# Tuning an antibody Fv against an MbtH-like protein

The target, a bacterial MbtH-like domain-containing protein: MAWDDPDQRLLVVINDEEQYSIWPAYKPIPAGWRAEGMEGNKADCLAHIERVWTDMRPLSLRKTLDAVQ

The starting antibody Fv: VH: QVQLQESGPGLVKPSETLSLTCTVSGGSMKLYLLSWIRQPPGKGLEWIGYIRYDGSANYNPSLRSRVTISVDTSKNQFSLKLSSVTAADTAVYYCARQLALGDPPFSADEIWGQGTMVTVSS VL: DIQMTQSPSSLSASVGDRVTITCQASQDISDYLNWYQQKPGKAPKLLIYDATNLRTGVPSRFSGSGSGTDFTFTISSLQPEDIATYYCQQLGSLPWTFGLGTKVDIK

In silico complex, binder last:
Amino acid sequence: MAWDDPDQRLLVVINDEEQYSIWPAYKPIPAGWRAEGMEGNKADCLAHIERVWTDMRPLSLRKTLDAVQ
Amino acid sequence: QVQLQESGPGLVKPSETLSLTCTVSGGSMKLYLLSWIRQPPGKGLEWIGYIRYDGSANYNPSLRSRVTISVDTSKNQFSLKLSSVTAADTAVYYCARQLALGDPPFSADEIWGQGTMVTVSS
Amino acid sequence: DIQMTQSPSSLSASVGDRVTITCQASQDISDYLNWYQQKPGKAPKLLIYDATNLRTGVPSRFSGSGSGTDFTFTISSLQPEDIATYYCQQLGSLPWTFGLGTKVDIK
Repeated sequence: MAWDDPDQRLLVVINDEEQYSIWPAYKPIPAGWRAEGMEGNKADCLAHIERVWTDMRPLSLRKTLDAVQ
Repeated sequence: QVQLQESGPGLVKPSETLSLTCTVSGGSMKLYLLSWIRQPPGKGLEWIGYIRYDGSANYNPSLRSRVTISVDTSKNQFSLKLSSVTAADTAVYYCARQLALGDPPFSADEIWGQGTMVTVSS
Repeated sequence: DIQMTQSPSSLSASVGDRVTITCQASQDISDYLNWYQQKPGKAPKLLIYDATNLRTGVPSRFSGSGSGTDFTFTISSLQPEDIATYYCQQLGSLPWTFGLGTKVDIK
């Protein structure tokens, strides 16, 4: 696939619910998302996300659950 | 390589529930929209809906009252249930995985299953 | 819902001919449009994403153009293996909708 190409530049992106994804560098980031800071090929971006996104619950849910605890 | 495989009964009786499972092998569901699409014989394609790994879903309004999509993270599967079926629900059903930030998705990383025919008949 | 008007519904052309298929969206969808090829008994195969981008491994005779509401898919030199039905799909707004398809045959 074209975007598995080592030269295909992807961004790691994050939303206000602290959810992560990847996005092509050539295309404007959609509303509600922003650049997280990590960029690279698909493998590097996914490896980064696996390291940093350890709690996949949306932030708003986490806050609700943590307040009860 | 990542593969998607649909499974479920090929024959469903009218008024009953159509139930299909998509098994994702060789890859992750975590960063993707997990979609169902159908195609009646000799006709065009209709998007049914998608679900995210966290369980949040969006459905085609034309089917919303009858459709549920779910994810089983322990089995790396996602499923379709369509209730109260009629002959109009006879179609090939496809599952697909798309990289997406919701709407609109980035379609370059899109993989489809081979499809499974479901016939609604008595 | 965004309606996708795809034209023509069918066509026949000779090997080597330039083939053009159009899709018109009922609302502005920017460049969020895909083109698929489907052969009988097979799943749709994505050829072009974001209106103009060729997927890896797709022959260069296939191309797409347009943005907003008017989109064009072109086969620059039709080959026998290009016999298929072609679909556009908009992904600019839910529900995602497809054109009705264009069946391409060789004369």

The site spans the target's N-terminal loop around W3, a strand running from Q19 to W23, a helix bearing K42, L46 and E50, and loop residues including W33, W53 and M56. Antibody positions are labelled VH or VL and numbered sequentially along each chain; unlabelled residues belong to the target. All structures and binding verdicts here come from computation, not experiment.

## 1. CDR-H1

VH K30G with VH Y32A is predicted to impair binding relative to the starting design, our first running best. The lysine forms a salt bridge with E50 and rests on M56, while the tyrosine grazes W3 and K42. With both side chains cut back, no reliable pose emerges.

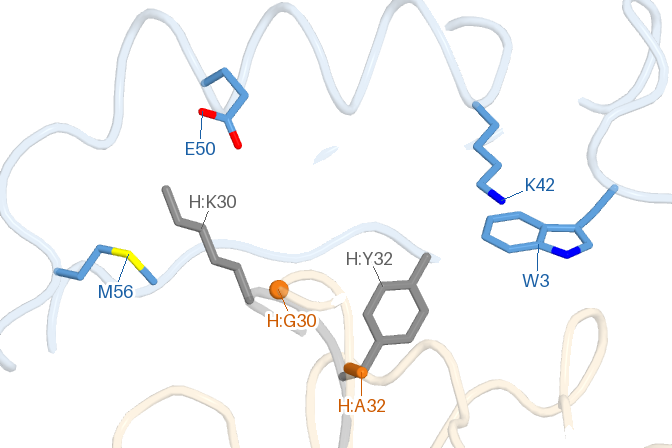
VH K30G and Y32A are overlaid on the earlier pose, with old side chains gray, new ones orange, and target W3, K42, E50 and M56 blue. Throughout, dashed lines are the polar contacts of just the one model drawn; the text counts only contacts that most of the models share.

## 2. CDR-H1 and CDR-H3

VH L31E plus VH L99V gives a poorer predicted binder. VH L31 lies against L46, I49 and W53, and VH L99 against W3 and I22. The variant's placement is uncertain; either a charge among hydrophobic residues or valine's shorter reach could be responsible.

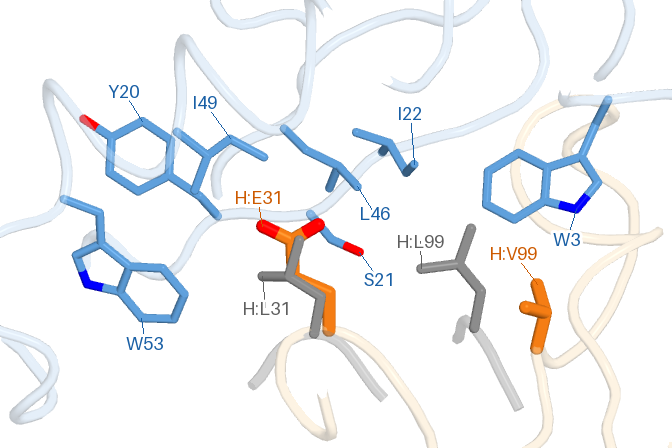
VH L31E and L99V are overlaid on the earlier pose near W3, I22, L46, I49 and W53.

## 3. CDR-H3

VH A100S leaves predicted binding about the same. Alanine only brushes S21, and serine finds no lasting partner, so the running best stands.

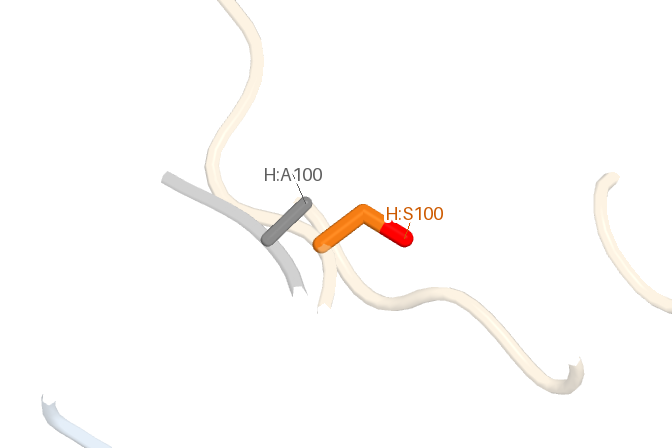
VH A100S is shown with no target residue close enough to draw.

## 4. CDR-H3

Together, VH L101Y and VH P105E are predicted to impair binding. The leucine nestles among V13, S21, W23, P30 and W33, while the proline skims W23. The new complex is poorly defined. Tyrosine may crowd this patch, or losing proline may loosen the loop.

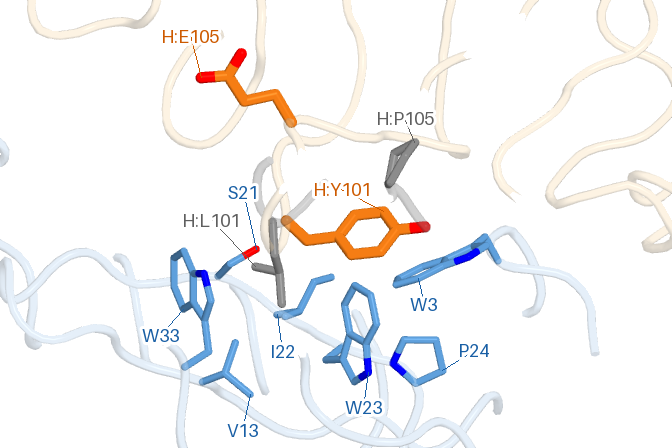
VH L101Y and P105E appear near V13, S21, W23 and W33.

## 5. CDR-H3

VH L101P alone makes a poorer predicted binder, again without a dependable pose. Proline constrains the backbone and probably cannot reach into the hydrophobic patch as leucine does.

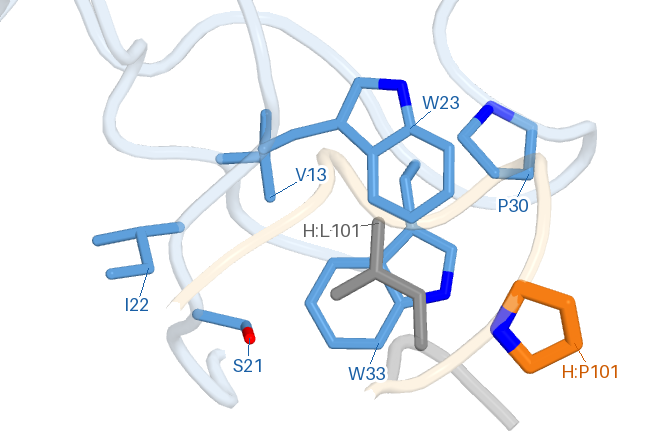
VH L101P is overlaid on the earlier pose beside V13, W23, P30 and W33.

## 6. VL framework

VL Y49F has little effect on predicted binding. Tyrosine lightly touches Y26, and phenylalanine grazes A2 and Y26, so the hydroxyl seems dispensable. A like-charge approach between VH R97 and K42 disappears without evident benefit, and the mutation is not kept.

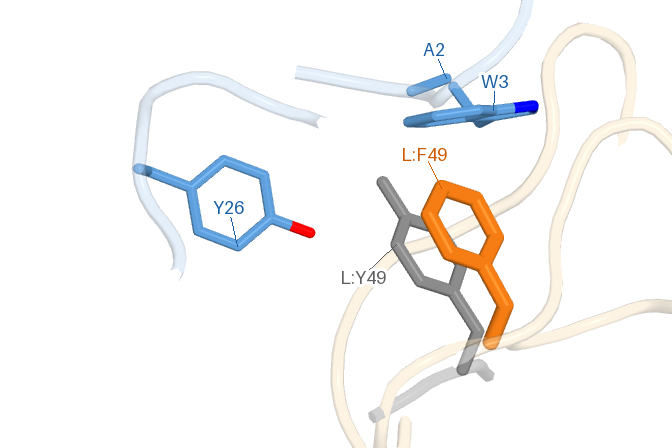
VL Y49F is shown with A2, W3 and Y26.

## 7. CDR-H3

With VH L101M, predicted binding is essentially unchanged. Methionine keeps S21 and W33 but gives up V13, W23 and P30, while VL Y49 settles against W3. A flexible hydrophobic chain appears to be an adequate substitute, though the running best retains leucine.

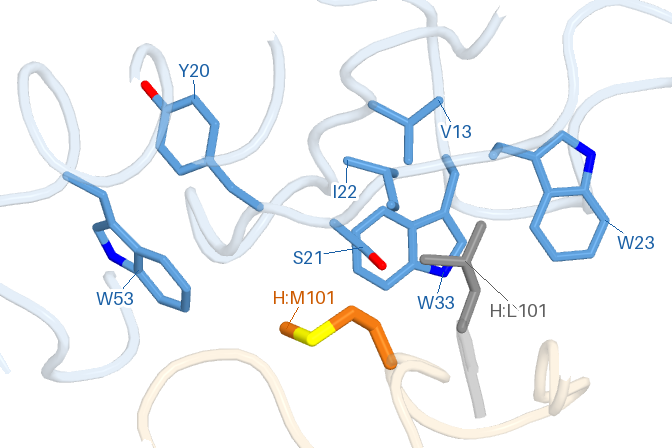
VH L101M sits near V13, S21, W23 and W33.

## 8. CDR-L2

VL T56E is neutral for predicted binding and is not kept. Threonine rests on M1, whereas glutamate makes no persistent contact, suggesting that this packing contributes little.

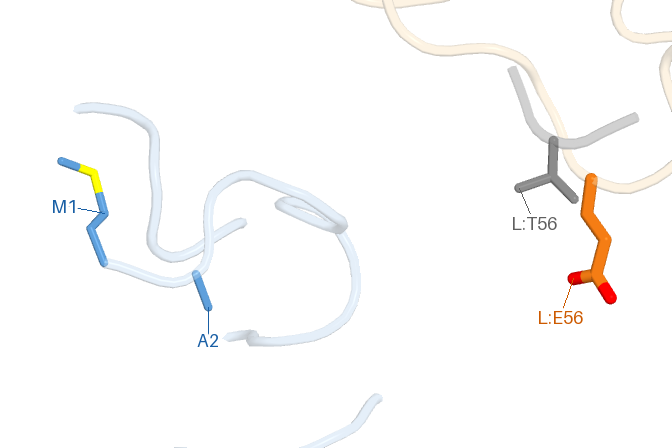
VL T56E is shown near M1 and A2.

## 9. CDR-H1 and CDR-H3

VH S28Y with VH P104F is predicted to improve binding greatly and becomes the running best. Where serine had no stable partner, tyrosine lays its ring on L46 and hydrogen-bonds to E50. VH K30 gains packing and a backbone hydrogen bond at W53, and VH Y32 bonds to K42, although VH D54 releases Q19 and VH L101 loses V13 and P30. Neither residue at VH 104 holds a target contact. The tyrosine is thus the likelier contributor, but neither mutation is tested alone.

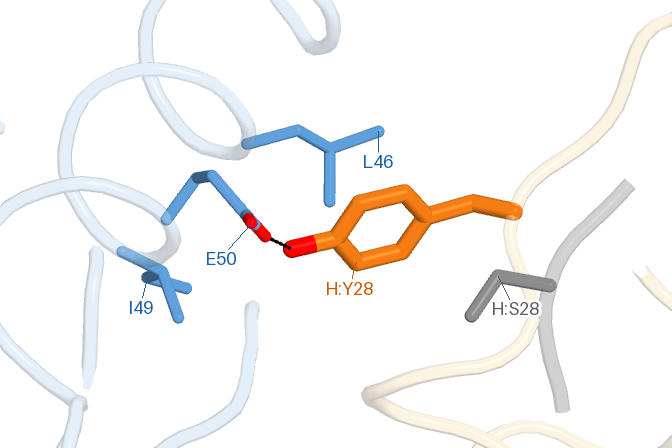
VH S28Y is shown with L46, I49 and E50.

## 10. CDR-H1 and CDR-H3

VH L31S paired with VH G102V yields a far poorer predicted binder. The leucine now contacts S21, I22, L46, I49 and W53, while the glycine just reaches Q19 and W33. The variant cannot be placed reliably, and this pair alone cannot distinguish lost packing from a loop strained by valine.

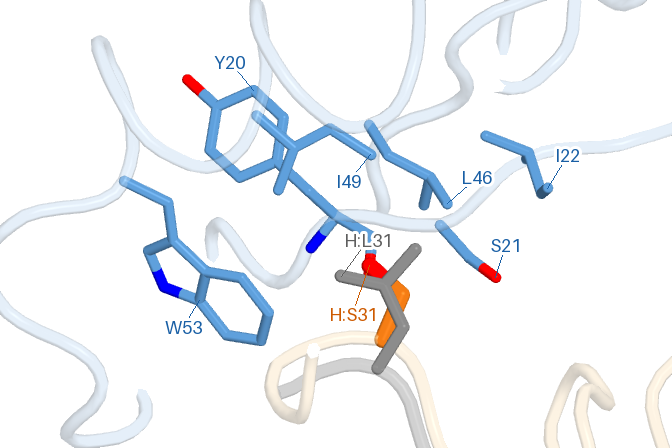
VH L31S appears among S21, I22, L46, I49 and W53.

## 11. CDR-H1 and CDR-H2

Combining VH L31S with VH Y53V is predicted to improve binding greatly, giving a new running best. Serine trades leucine's broad packing for a hydrogen bond to the Y20 backbone, while still touching S21. Valine keeps tyrosine's contact with M56 and adds W53. VH Y28 and VH K30 close onto E50, although the hydrogen bonds from VH Y32 to K42 and VH D109 to W3 disappear.

Smaller side chains may let these loops sit closer. The result also casts suspicion on VH G102V in design 10, unless the serine depends on VH V53.

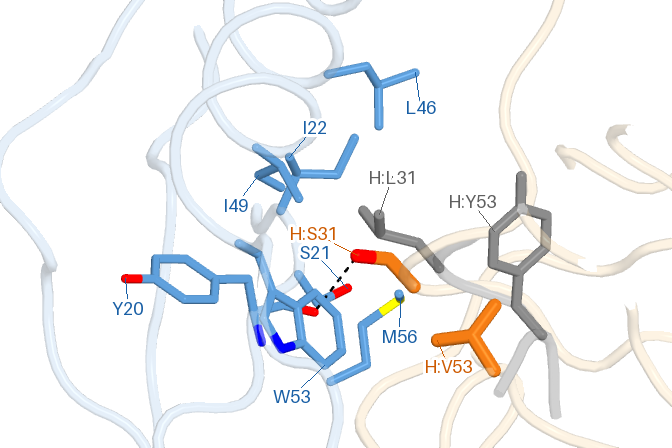
VH L31S and Y53V are shown with Y20, S21, W53 and M56.

## 12. CDR-H1 and CDR-H3

VH Y32Q with VH L99N is predicted to impair binding severely. The tyrosine only brushes L46, but the leucine packs against W3 and I22. No trustworthy pose remains. Polar asparagine plausibly suits that surface poorly, though the glutamine may share the blame.

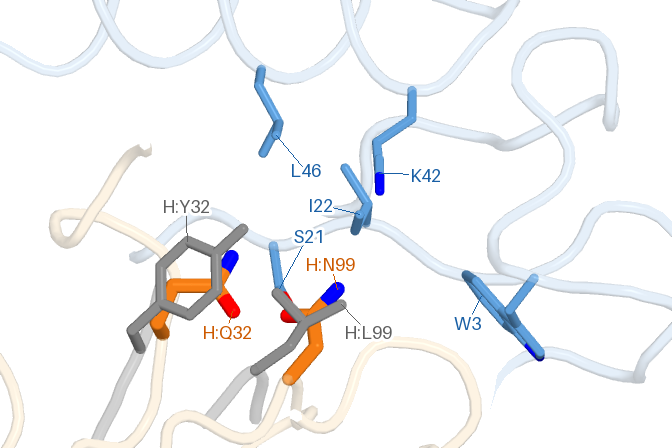
VH Y32Q and L99N appear near W3, I22, K42 and L46.

## 13. CDR-H3

VH L99Y plus VH S107R is a much poorer predicted binder. Tyrosine retains W3 and I22 and adds hydrogen bonds to S21 and the I22 backbone, while VL R55 gains a salt bridge with D4. However, arginine loses serine's packing on W3, and the VH A100 backbone no longer bonds to S21. Added contacts need not mean a better fit.

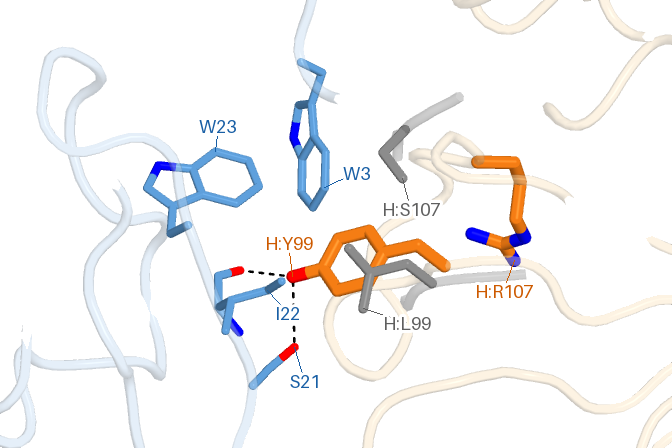
VH L99Y and S107R are shown with W3, S21, I22 and W23.

## 14. CDR-H3

VH L99F by itself is predicted to impair binding sharply. Phenylalanine meets W3 and I22 just as leucine does, yet the VH A100 backbone bond to S21 again disappears, along with one from the VL T56 backbone to D4. An aromatic ring here may displace the neighbouring backbone, which would also fit design 13.

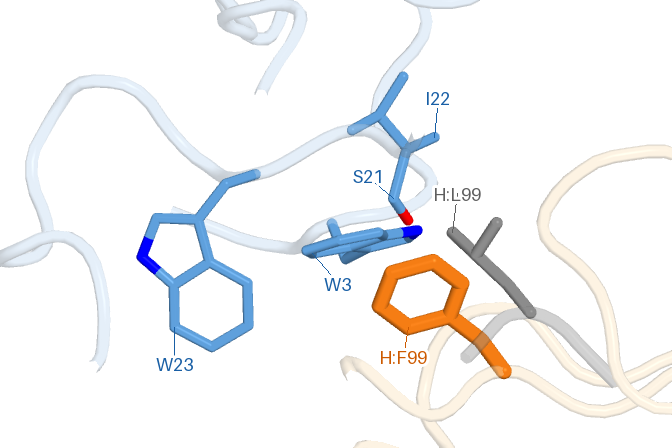
VH L99F sits beside W3, S21, I22 and W23.

## 15. CDR-H3

VH F106I is a better predicted binder and takes over as the running best. Both side chains pack against W3 and W23. Elsewhere, VH V53 leaves W53 and a hydrogen bond from VH D54 to Q19 is lost, so the contacts do not explain the gain. Isoleucine may simply fit the tryptophans more comfortably.

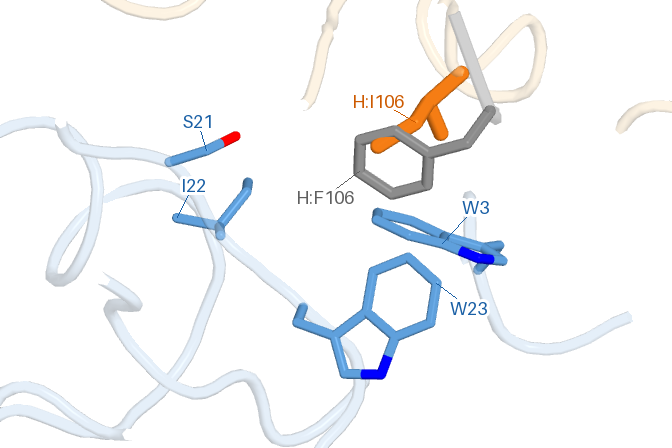
VH F106I is shown with W3, S21, I22 and W23.

## 16. CDR-H1

VH K30R leaves predicted binding roughly level and is not adopted. Arginine preserves lysine's packing on E50, W53 and M56 and its bond to the W53 backbone. It adds I49 and exchanges a hydrogen bond to the E50 backbone for a salt bridge. Either long, basic side chain seems to serve.

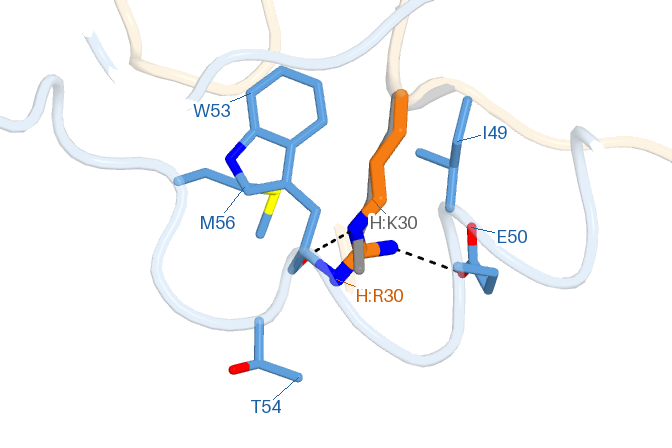
VH K30R appears with I49, E50, W53 and M56.

## What this target wants

The best design overall is design 15, carrying VH S28Y, L31S, Y53V, P104F and F106I. It is a far better predicted binder than the start, with a confidently modelled interface.

Its sequence: VH: QVQLQESGPGLVKPSETLSLTCTVSGGYMKSYLLSWIRQPPGKGLEWIGYIRVDGSANYNPSLRSRVTISVDTSKNQFSLKLSSVTAADTAVYYCARQLALGDFPISADEIWGQGTMVTVSS VL: DIQMTQSPSSLSASVGDRVTITCQASQDISDYLNWYQQKPGKAPKLLIYDATNLRTGVPSRFSGSGSGTDFTFTISSLQPEDIATYYCQQLGSLPWTFGLGTKVDIK

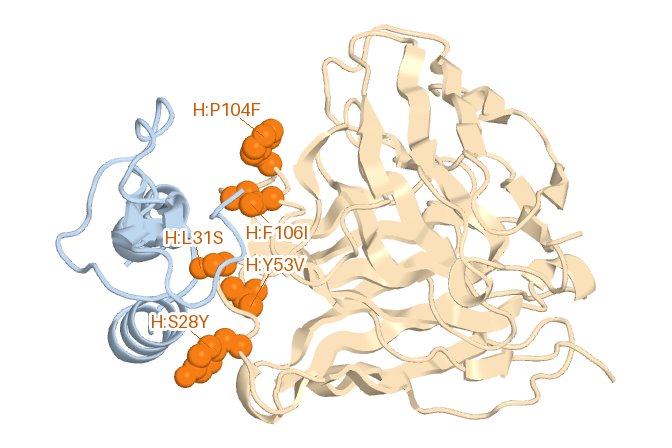
The final complex shows the target in pale blue, the binder in pale orange, and side chains that differ from the start as orange spheres.

Along the helix and adjoining loop, the predictions favor tyrosine at VH 28 over L46, A47 and E50, and lysine or arginine at VH 30 against E50, W53 and M56. They also favor a small serine at VH 31, bonding to the Y20 backbone, together with valine at VH 53 on M56. The support for VH 28, 31 and 53 comes only from paired mutations.

Around the tryptophans, they favor non-aromatic hydrophobic side chains: leucine at VH 99 against W3 and I22, leucine or methionine at VH 101 by W33, and isoleucine at VH 106 against W3 and W23. The VH A100 backbone bond to S21 appears worth preserving, and VH D109 supplies a salt bridge to K42.

The clearest things to avoid are an aromatic ring at VH 99 and proline at VH 101. Valine at VH 102 and stripping VH 30 and 32 together also look unfavorable, while the substitutions tried at VH 100, VL 49 and VL 56 make little predicted difference.